Q: The target is a PqqD family protein from Eubacteriales: MKIKDGFIYRQVAGQHVVIPVGENIADFNGIVNLNETAAFMWLKLQEGSSQEQLVAALQNEFDVDAQQALQDVAAFVQDLRELKAIADE

The starting binder is a nanobody, numbered sequentially: QVQLVESGGGLVQPGGSLRLSCVDSRSISRIYGMNWYRQAPGKERELVAALNSDGDTDYADSVKGRFTISRDNAKNTVYLQMRDLKPEDTAVYYCNLVDEGQISPSPWGQGTQVTVSS

The predicted pose of the binder on its target:
């Protein structure tokens, strides 16, 4: 799984934002705000990651158990698919 | 389903003041952040002011000292107080919500027009 090209990540006033640009504007013309754990996962997915790798990374960085990490990753990936932000691999 | 309504724009002379409002009728019980963007004719949208859920603020260099972002939680309203307005501040102003969830999409609204004419 990897983030599609055409999204700009920025951090402003402690806020994590992602802005679709180019052709991705056709799918969503606005701004996407991410919380702290979502921003961490976004940056991992920019490099490419499996779901299992993302769960492990979340547990290493945050104080969450495996069940919570799995649920958070699954929900985040689903949200990104609805935004059409993930390239399937 | 974000429903943000910008208002308070208008025509003012240079050196004048305006206060813009951004109302979110659906988020009465949550702490959230809000951003103001603007888009001048022929230019890209730019961040003007940011307010996070903890009350921290940030401003574009071009407006620092002249613009103040603030929030009235009782009214579910975020304000952008603009002072010492300049012709360069002429733009459509948009607000944008930052929710506490993992992902908070905020579509662009219609905005409110600010015109500073010399």
């Amino acid at each position: 799984m990897k983030i599609k090209d055409g999204f700009i990540y920025r951090q402003v006033a402690g806020q994590h934002v992602v802005i679709p640009v180019g052709e991705n504007i056709a799918d969503f013309n606005g701004i996407v705000n991410l919380n702290e754990t979502a921003a961490f996962m976004w940056l991992k997915l920019q490099e490419g990651s499996s779901q299992e790798q993302l769960v492990a990374a979340l547990q290493n960085e945050f104080d969450v158990d495996a069940q919570q990490a799995l649920q958070d990753v699954a929900a985040f990936v689903q949200d990104l698919r609805e935004l059409k932000a993930i390239a399937d691999e | 389903q974000v429903q943000l309504v910008e208002s308070g724009g208008g025509l003012v002379q240079p050196g004048g003041s305006l206060r813009l409002s951004c109302v979110d009728s659906r988020s009465i019980s949550r702490i959230y952040g809000m951003n103001w963007y603007r888009q001048a004719p022929g230019k890209e949208r730019e961040l003007v002011a940011a307010l996070n859920s903890d009350g921290d603020t940030d401003y574009a260099d071009s407006v620092k000292g002249r613009f103040t972002i603030s929030r009235d939680n009782a009214k579910n309203t975020v304000y952008l107080q603009m002072r010492d307005l300049k012709p360069e501040d002429t733009a459509v102003y948009y607000c944008n919500l930052v929710d506490e969830g993992q992902i908070s999409p905020s579509p662009w609204g219609q905005g409110t027009q600010v015109t500073v004419s010399s």

How does it sit?

A: Its CDR3 runs along a target strand, with binder Gln102, Ser104 and Ser106 pairing backbones with target Asn35, Asn33 and Ile31. Binder Ile103 nestles among target Leu34 and the helix residues Phe76, Asp79, Leu80 and Leu83, while Pro105 and Pro107 lie against target Phe28. CDR1, CDR2 and the framework meet target Val12, Ala13 and Gln15. All structures and outcomes here are computed, with no experimental check.

Q: Does Gly33Leu/Ile103Val improve predicted binding?

A: Yes, greatly. In CDR1, leucine rests against target Gln15, which glycine only grazed. Val103 keeps target Leu34, Phe76 and Asp79 but gives up Leu80 and Leu83, and binder Ser104 loses one hydrogen bond to target Asn33. Leucine's added surface may explain the gain, though neither substitution is tested alone. Both carry forward in the best design so far.

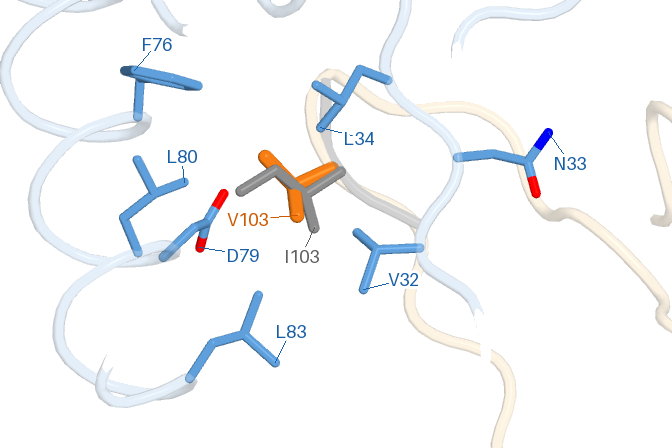
Ile103Val near target Leu34, Phe76 and Asp79, with the old side chain gray, the new one orange and target residues blue. The close-ups each come from a single predicted structure, whose polar contacts are dashed; the description keeps to bonds found in a majority of the models.

Q: Were the binder to carry Asn96Ser/Ser104Gly, how would it fare against the best design so far?

A: Likely far worse, with no reliable placement on the target. Binder Asn96 touched target Ile31, and Ser104 paired with Asn33. Serine may be too short at 96, and flexible glycine may loosen the paired strand.

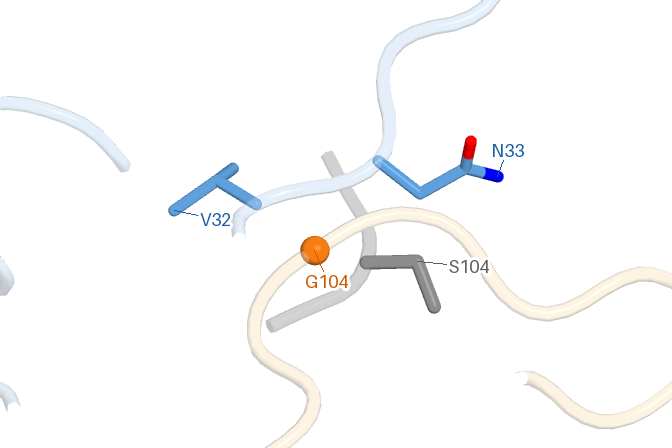
Ser104Gly beside target Val32 and Asn33.

Q: Quick sanity check on Val103Ile/Pro105Asn: gain, loss, or wash?

A: A large predicted loss, and the binding position becomes uncertain. Isoleucine fitted the helix-lined pocket in the starting design, so suspicion falls on replacing the rigid, nonpolar proline against target Phe28 with polar asparagine. That remains an inference.

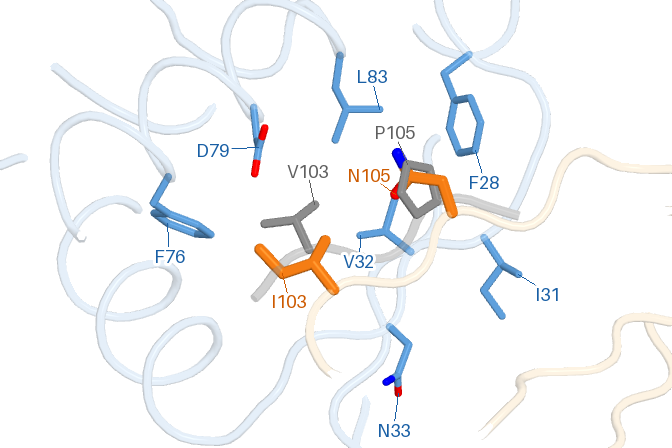
Val103Ile/Pro105Asn near target Phe28, Phe76 and Asp79.

Q: Can Val103Asp/Ser106Asp be regarded as beneficial for engaging the target?

A: No, it is predicted to be highly detrimental, leaving no dependable arrangement. Aspartate at 103 would bring negative charge against hydrophobic target Leu34 and Phe76 and acidic Asp79. At 106, it could disturb the backbone pairing with target Ile31.

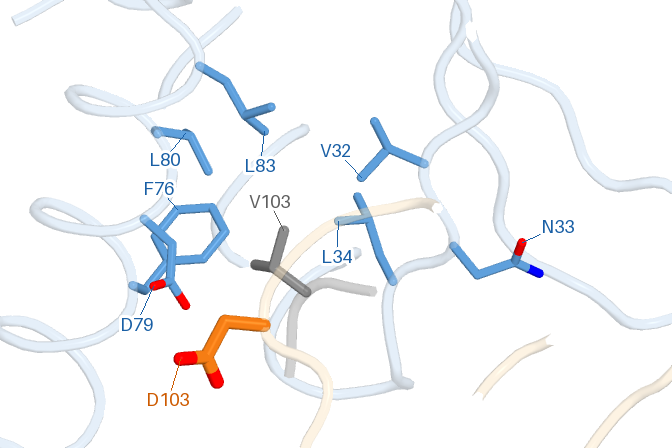
Val103Asp, overlaid on the earlier pose, near target Leu34, Phe76 and Asp79.

Q: Is Ser104Thr/Pro105Ser likely to harm binding?

A: Yes, it is likely harmful. Thr104 still pairs with target Asn33, and Ser105 touches Val32 as well as Phe28. Elsewhere, binder Tyr32 gains contacts with target Gln15 and Asn33, but two links in the best design so far disappear: binder Asn35's hydrogen bond to target Gln15, and framework Glu44's salt bridge to target Arg10. Those losses may outweigh the additions.

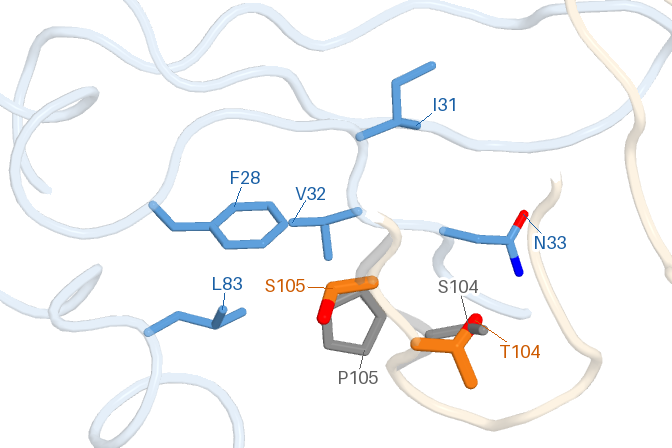
Ser104Thr/Pro105Ser beside target Phe28, Val32 and Asn33.

Q: Does Val98Gln/Ser104Glu improve binding in the model?

A: No, it makes it much worse. In CDR3, Gln98 adds target Ile31 to valine's contact with Asn33, and Glu104 keeps the backbone pairing. Binder Tyr32 and Asn52 gain hydrogen bonds to target Gln15 and Ala13, yet the binder's Asn35 and Glu44 links break again. The longer side chains may shift how the nanobody sits.

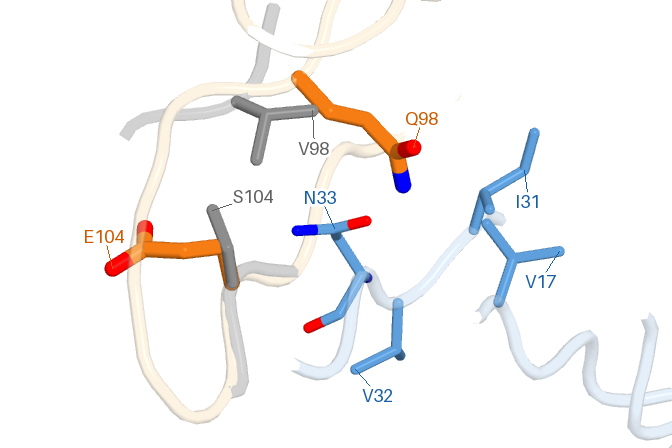
Val98Gln/Ser104Glu along target Ile31, Val32 and Asn33.

Q: How would a mutant carrying Asn35Asp/Val103Gln compare with the best design so far?

A: Likely much worse, and its placement is unresolved. Aspartate lacks the hydrogen-donating amide that binder Asn35 could offer target Gln15, while glutamine puts a polar group into valine's largely hydrophobic pocket. Either could be responsible.

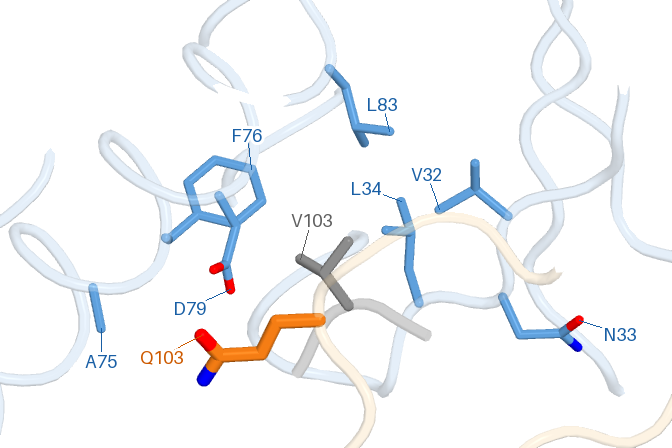
Val103Gln, overlaid on the earlier pose, near target Leu34, Phe76 and Asp79.

Q: Is Asp58Val/Gly101Val a gain, a loss, or a wash?

A: A heavy computed loss, with no trustworthy complex. Asp58 in CDR2 leaned on target Ala13, and Gly101 in CDR3 just brushed target Asn35. Branched valine might restrict the loop at 101, but these modest contacts do not explain the result.

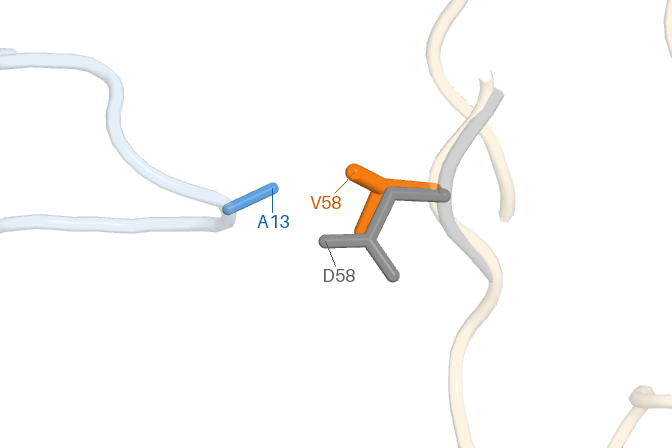
Asp58Val, overlaid on the earlier pose, beside target Ala13.

Q: Can Asn35Tyr/Gln102His be considered beneficial?

A: No, it is expected to be strongly detrimental. Tyrosine trades the hydrogen bond to target Gln15 for contacts with Val12, Val17 and Ile31. His102 keeps the pairing with target Asn35 but loses glutamine's hydrogen bond to the Asp72 backbone. Binder Tyr37 and Trp108 gain contacts, while Glu44's salt bridge goes. Extra hydrophobic contact apparently fails to replace these polar links.

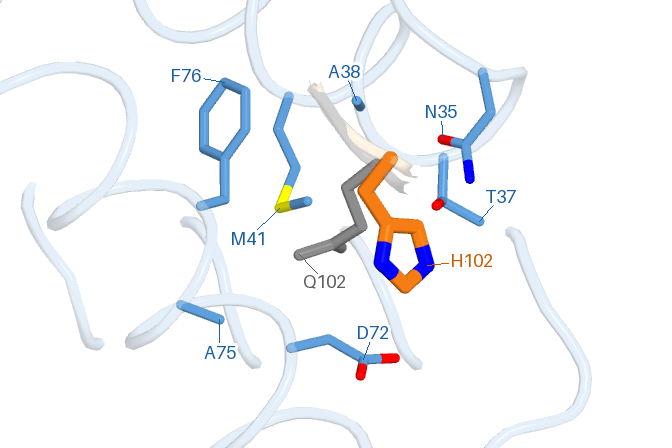
Gln102His near target Asn35 and Asp72.

Q: Is Leu33His/Ala50Thr likely to be harmful?

A: No, it is likely neutral. Histidine lies against target Gln15 as leucine did, and Thr50 in CDR2 hydrogen-bonds to that same residue, which alanine scarcely reached. This patch seems to accept polar neighbours, but the best design so far stays unchanged.

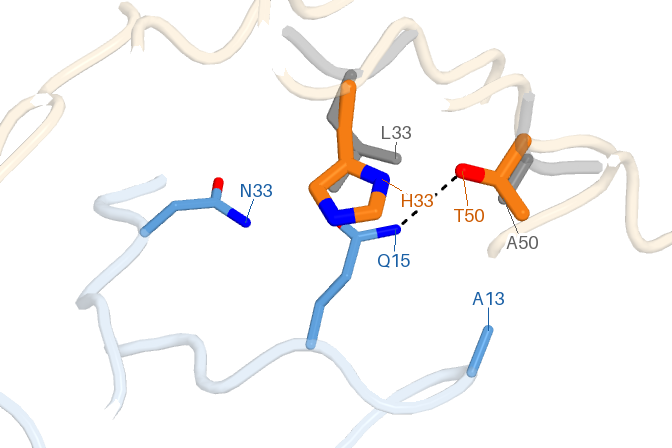
Leu33His/Ala50Thr around target Gln15.

Q: Does Asp58Glu/Val98Leu strengthen predicted binding?

A: No, it weakens it sharply. Glu58 turns a simple contact with target Ala13 into a hydrogen bond to its backbone, and binder Asn52 gains one too. Leu98 spreads from target Asn33 onto Ile31 and Val32. However, the binder's Asn35 and Glu44 links vanish. As with glutamine, extra length at 98 may displace the wider interface.

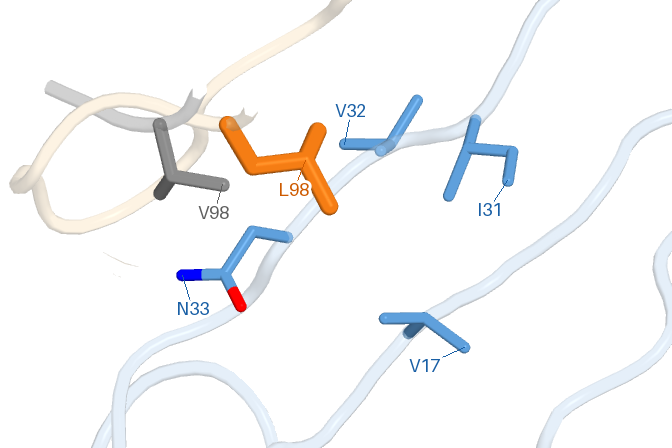
Val98Leu against target Ile31, Val32 and Asn33.

Q: Were the binder to carry Gly101Thr/Pro107Ile, how would it fare?

A: Likely far below the best design so far, without a settled position. Threonine adds branching near target Asn35, and isoleucine replaces the ring that rested on target Phe28. Both could alter the shape of CDR3, but their effects cannot be separated.

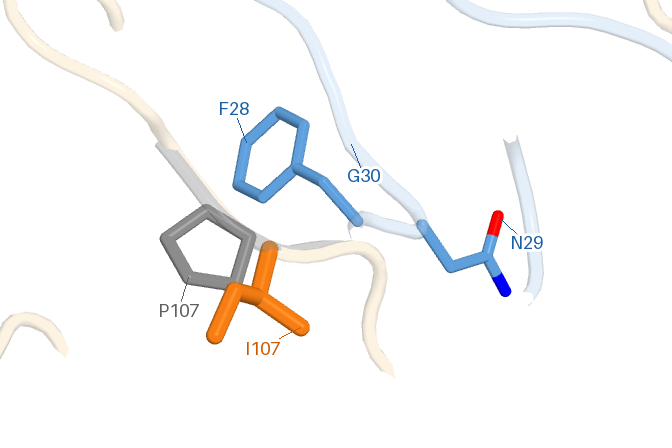
Pro107Ile beside target Phe28, Asn29 and Gly30.

Q: Quick check on Leu33Val/Asn35Val: gain, loss, or wash?

A: A large predicted loss, with the docking left in doubt. Both binder residues met target Gln15. Valine has less reach than leucine and cannot make asparagine's side-chain hydrogen bond, so CDR1 plausibly loses its hold there.

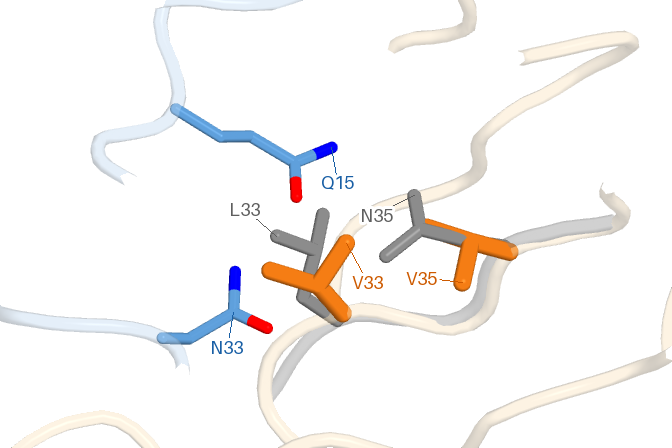
Leu33Val/Asn35Val, overlaid on the earlier pose, near target Gln15 and Asn33.

Q: Can Asp58Trp/Val103Tyr be regarded as helpful?

A: No, it is predicted to be very detrimental, and no convincing fit emerges. Tryptophan adds considerable bulk beside target Ala13. Tyrosine may be too large for the space by target Leu34 and Phe76, which accommodates valine or isoleucine.

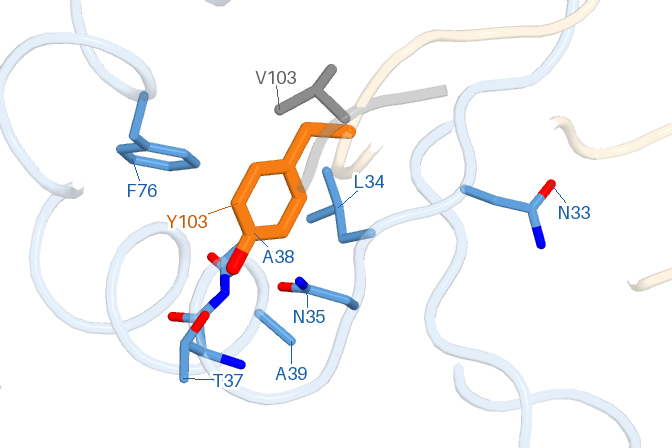
Val103Tyr, overlaid on the earlier pose, near target Leu34, Ala38 and Phe76.

Q: Is Val98Ala/Ser104Gly likely to hurt binding?

A: Yes, likely severely, and the binder cannot be placed with confidence. Both positions met target Asn33, one by packing and one by backbone pairing. Alanine offers less surface, and glycine may again leave the strand too flexible.

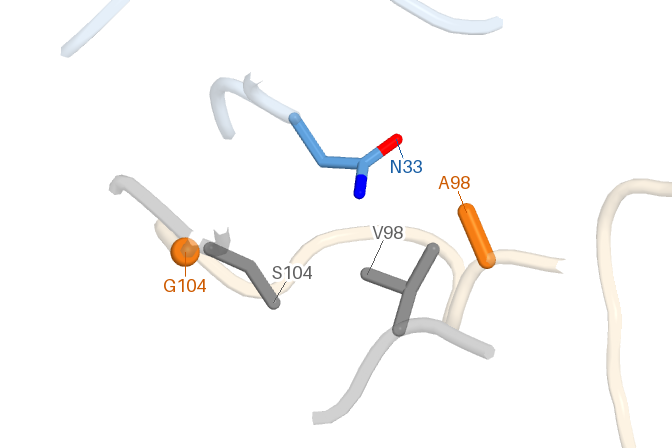
Val98Ala/Ser104Gly beside target Asn33.

Q: Does Ser104Asn/Pro105Phe improve modelled binding?

A: No, it makes it far worse. Asn104 preserves the pairing with target Asn33, and Phe105 reaches Leu83 as well as Phe28. Binder Tyr32 and Asn52 pick up contacts, but the Asn35 and Glu44 links are lost. Proline's shape may matter more than hydrophobic area, although the change at 104 clouds that reading.

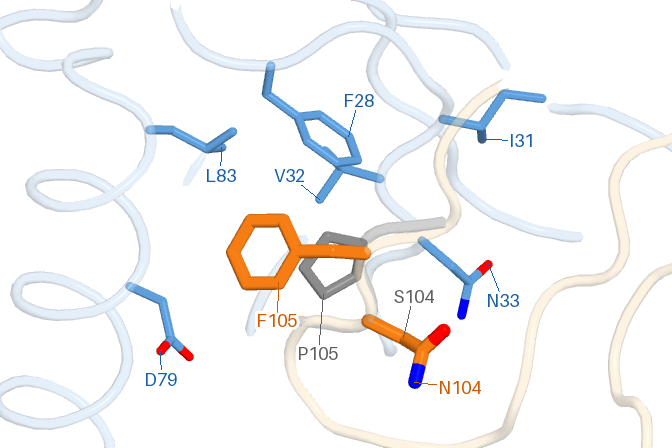
Ser104Asn/Pro105Phe near target Phe28, Asn33 and Leu83.

Q: How would Asn96Arg/Ser106Thr fare relative to the best design so far?

A: Likely far worse, with no clear binding mode. Both binder positions met target Ile31. Long, charged arginine seems ill suited to that hydrophobic side chain, and threonine's extra methyl could crowd the paired backbones.

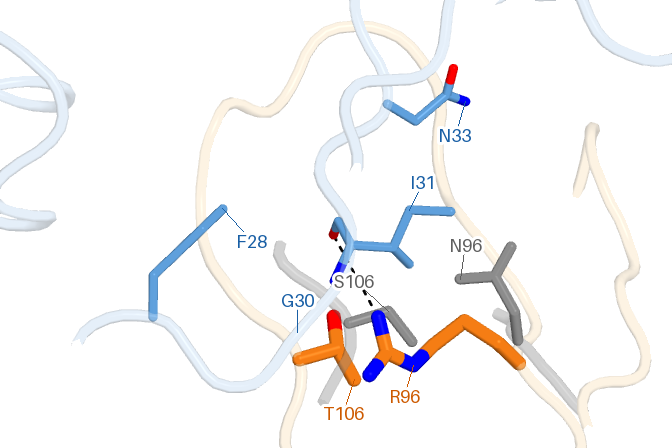
Asn96Arg/Ser106Thr near target Ile31 and Asn33.

Q: Gain, loss, or wash for Asp99Glu/Gly101Arg?

A: A predicted gain. Glycine hardly met target Asn35, whereas arginine forms a salt bridge with Asp79 on the target helix. Position 99 makes no lasting target contact before or after. The charge pair is the likelier explanation, though it is not isolated. Both substitutions carry forward.

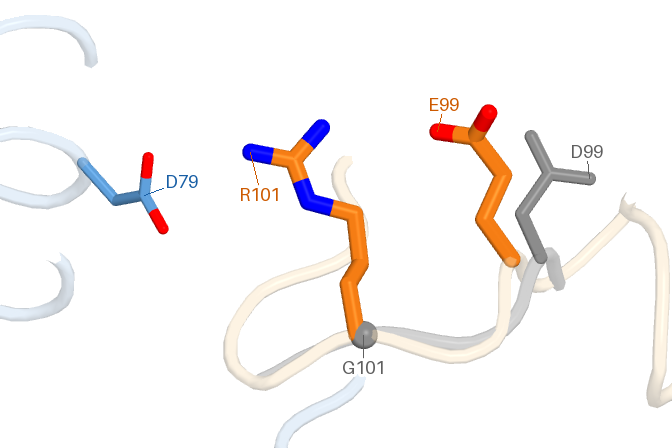
Asp99Glu/Gly101Arg with target Asp79.

Q: Which design is best overall?

A: The one carrying Gly33Leu/Asp99Glu/Gly101Arg/Ile103Val: QVQLVESGGGLVQPGGSLRLSCVDSRSISRIYLMNWYRQAPGKERELVAALNSDGDTDYADSVKGRFTISRDNAKNTVYLQMRDLKPEDTAVYYCNLVEERQVSPSPWGQGTQVTVSS

It is predicted to bind far better than the starting design, with moderate confidence in its interface.

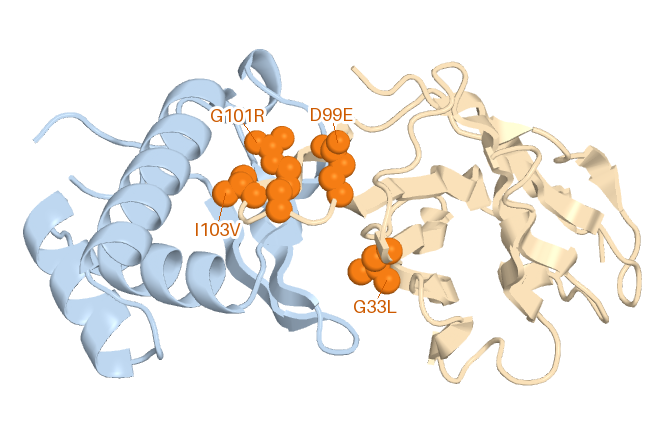
The final complex, with the target pale blue, the binder pale orange and side chains that differ from the start as orange spheres.

Q: What does this target want from a binder?

A: The predictions favor a CDR3 that pairs with the target's backbone through Gln102, Ser104 and Ser106, with Gln102 also reaching target Asp72. They favor a compact hydrophobic residue at binder 103 against target Leu34 and Phe76, prolines at 105 and 107 against Phe28, and a long, positive side chain at 101 for Asp79. Binder Tyr37, Asn96, Val98 and Trp108 cover the target stretch from Asn29 to Asn33.

Beyond that, they favor leucine or possibly histidine at binder 33 and asparagine at 35 around target Gln15, an acidic Glu44 opposite Arg10, and Leu47 and Asp58 against Val12 and Ala13.

They disfavor polar or aromatic residues at 103, glycine at 104, resizing Val98, replacing the prolines, and new contacts that cost the binder its Asn35 and Glu44 links. Because substitutions come in pairs, each single-position preference is an inference.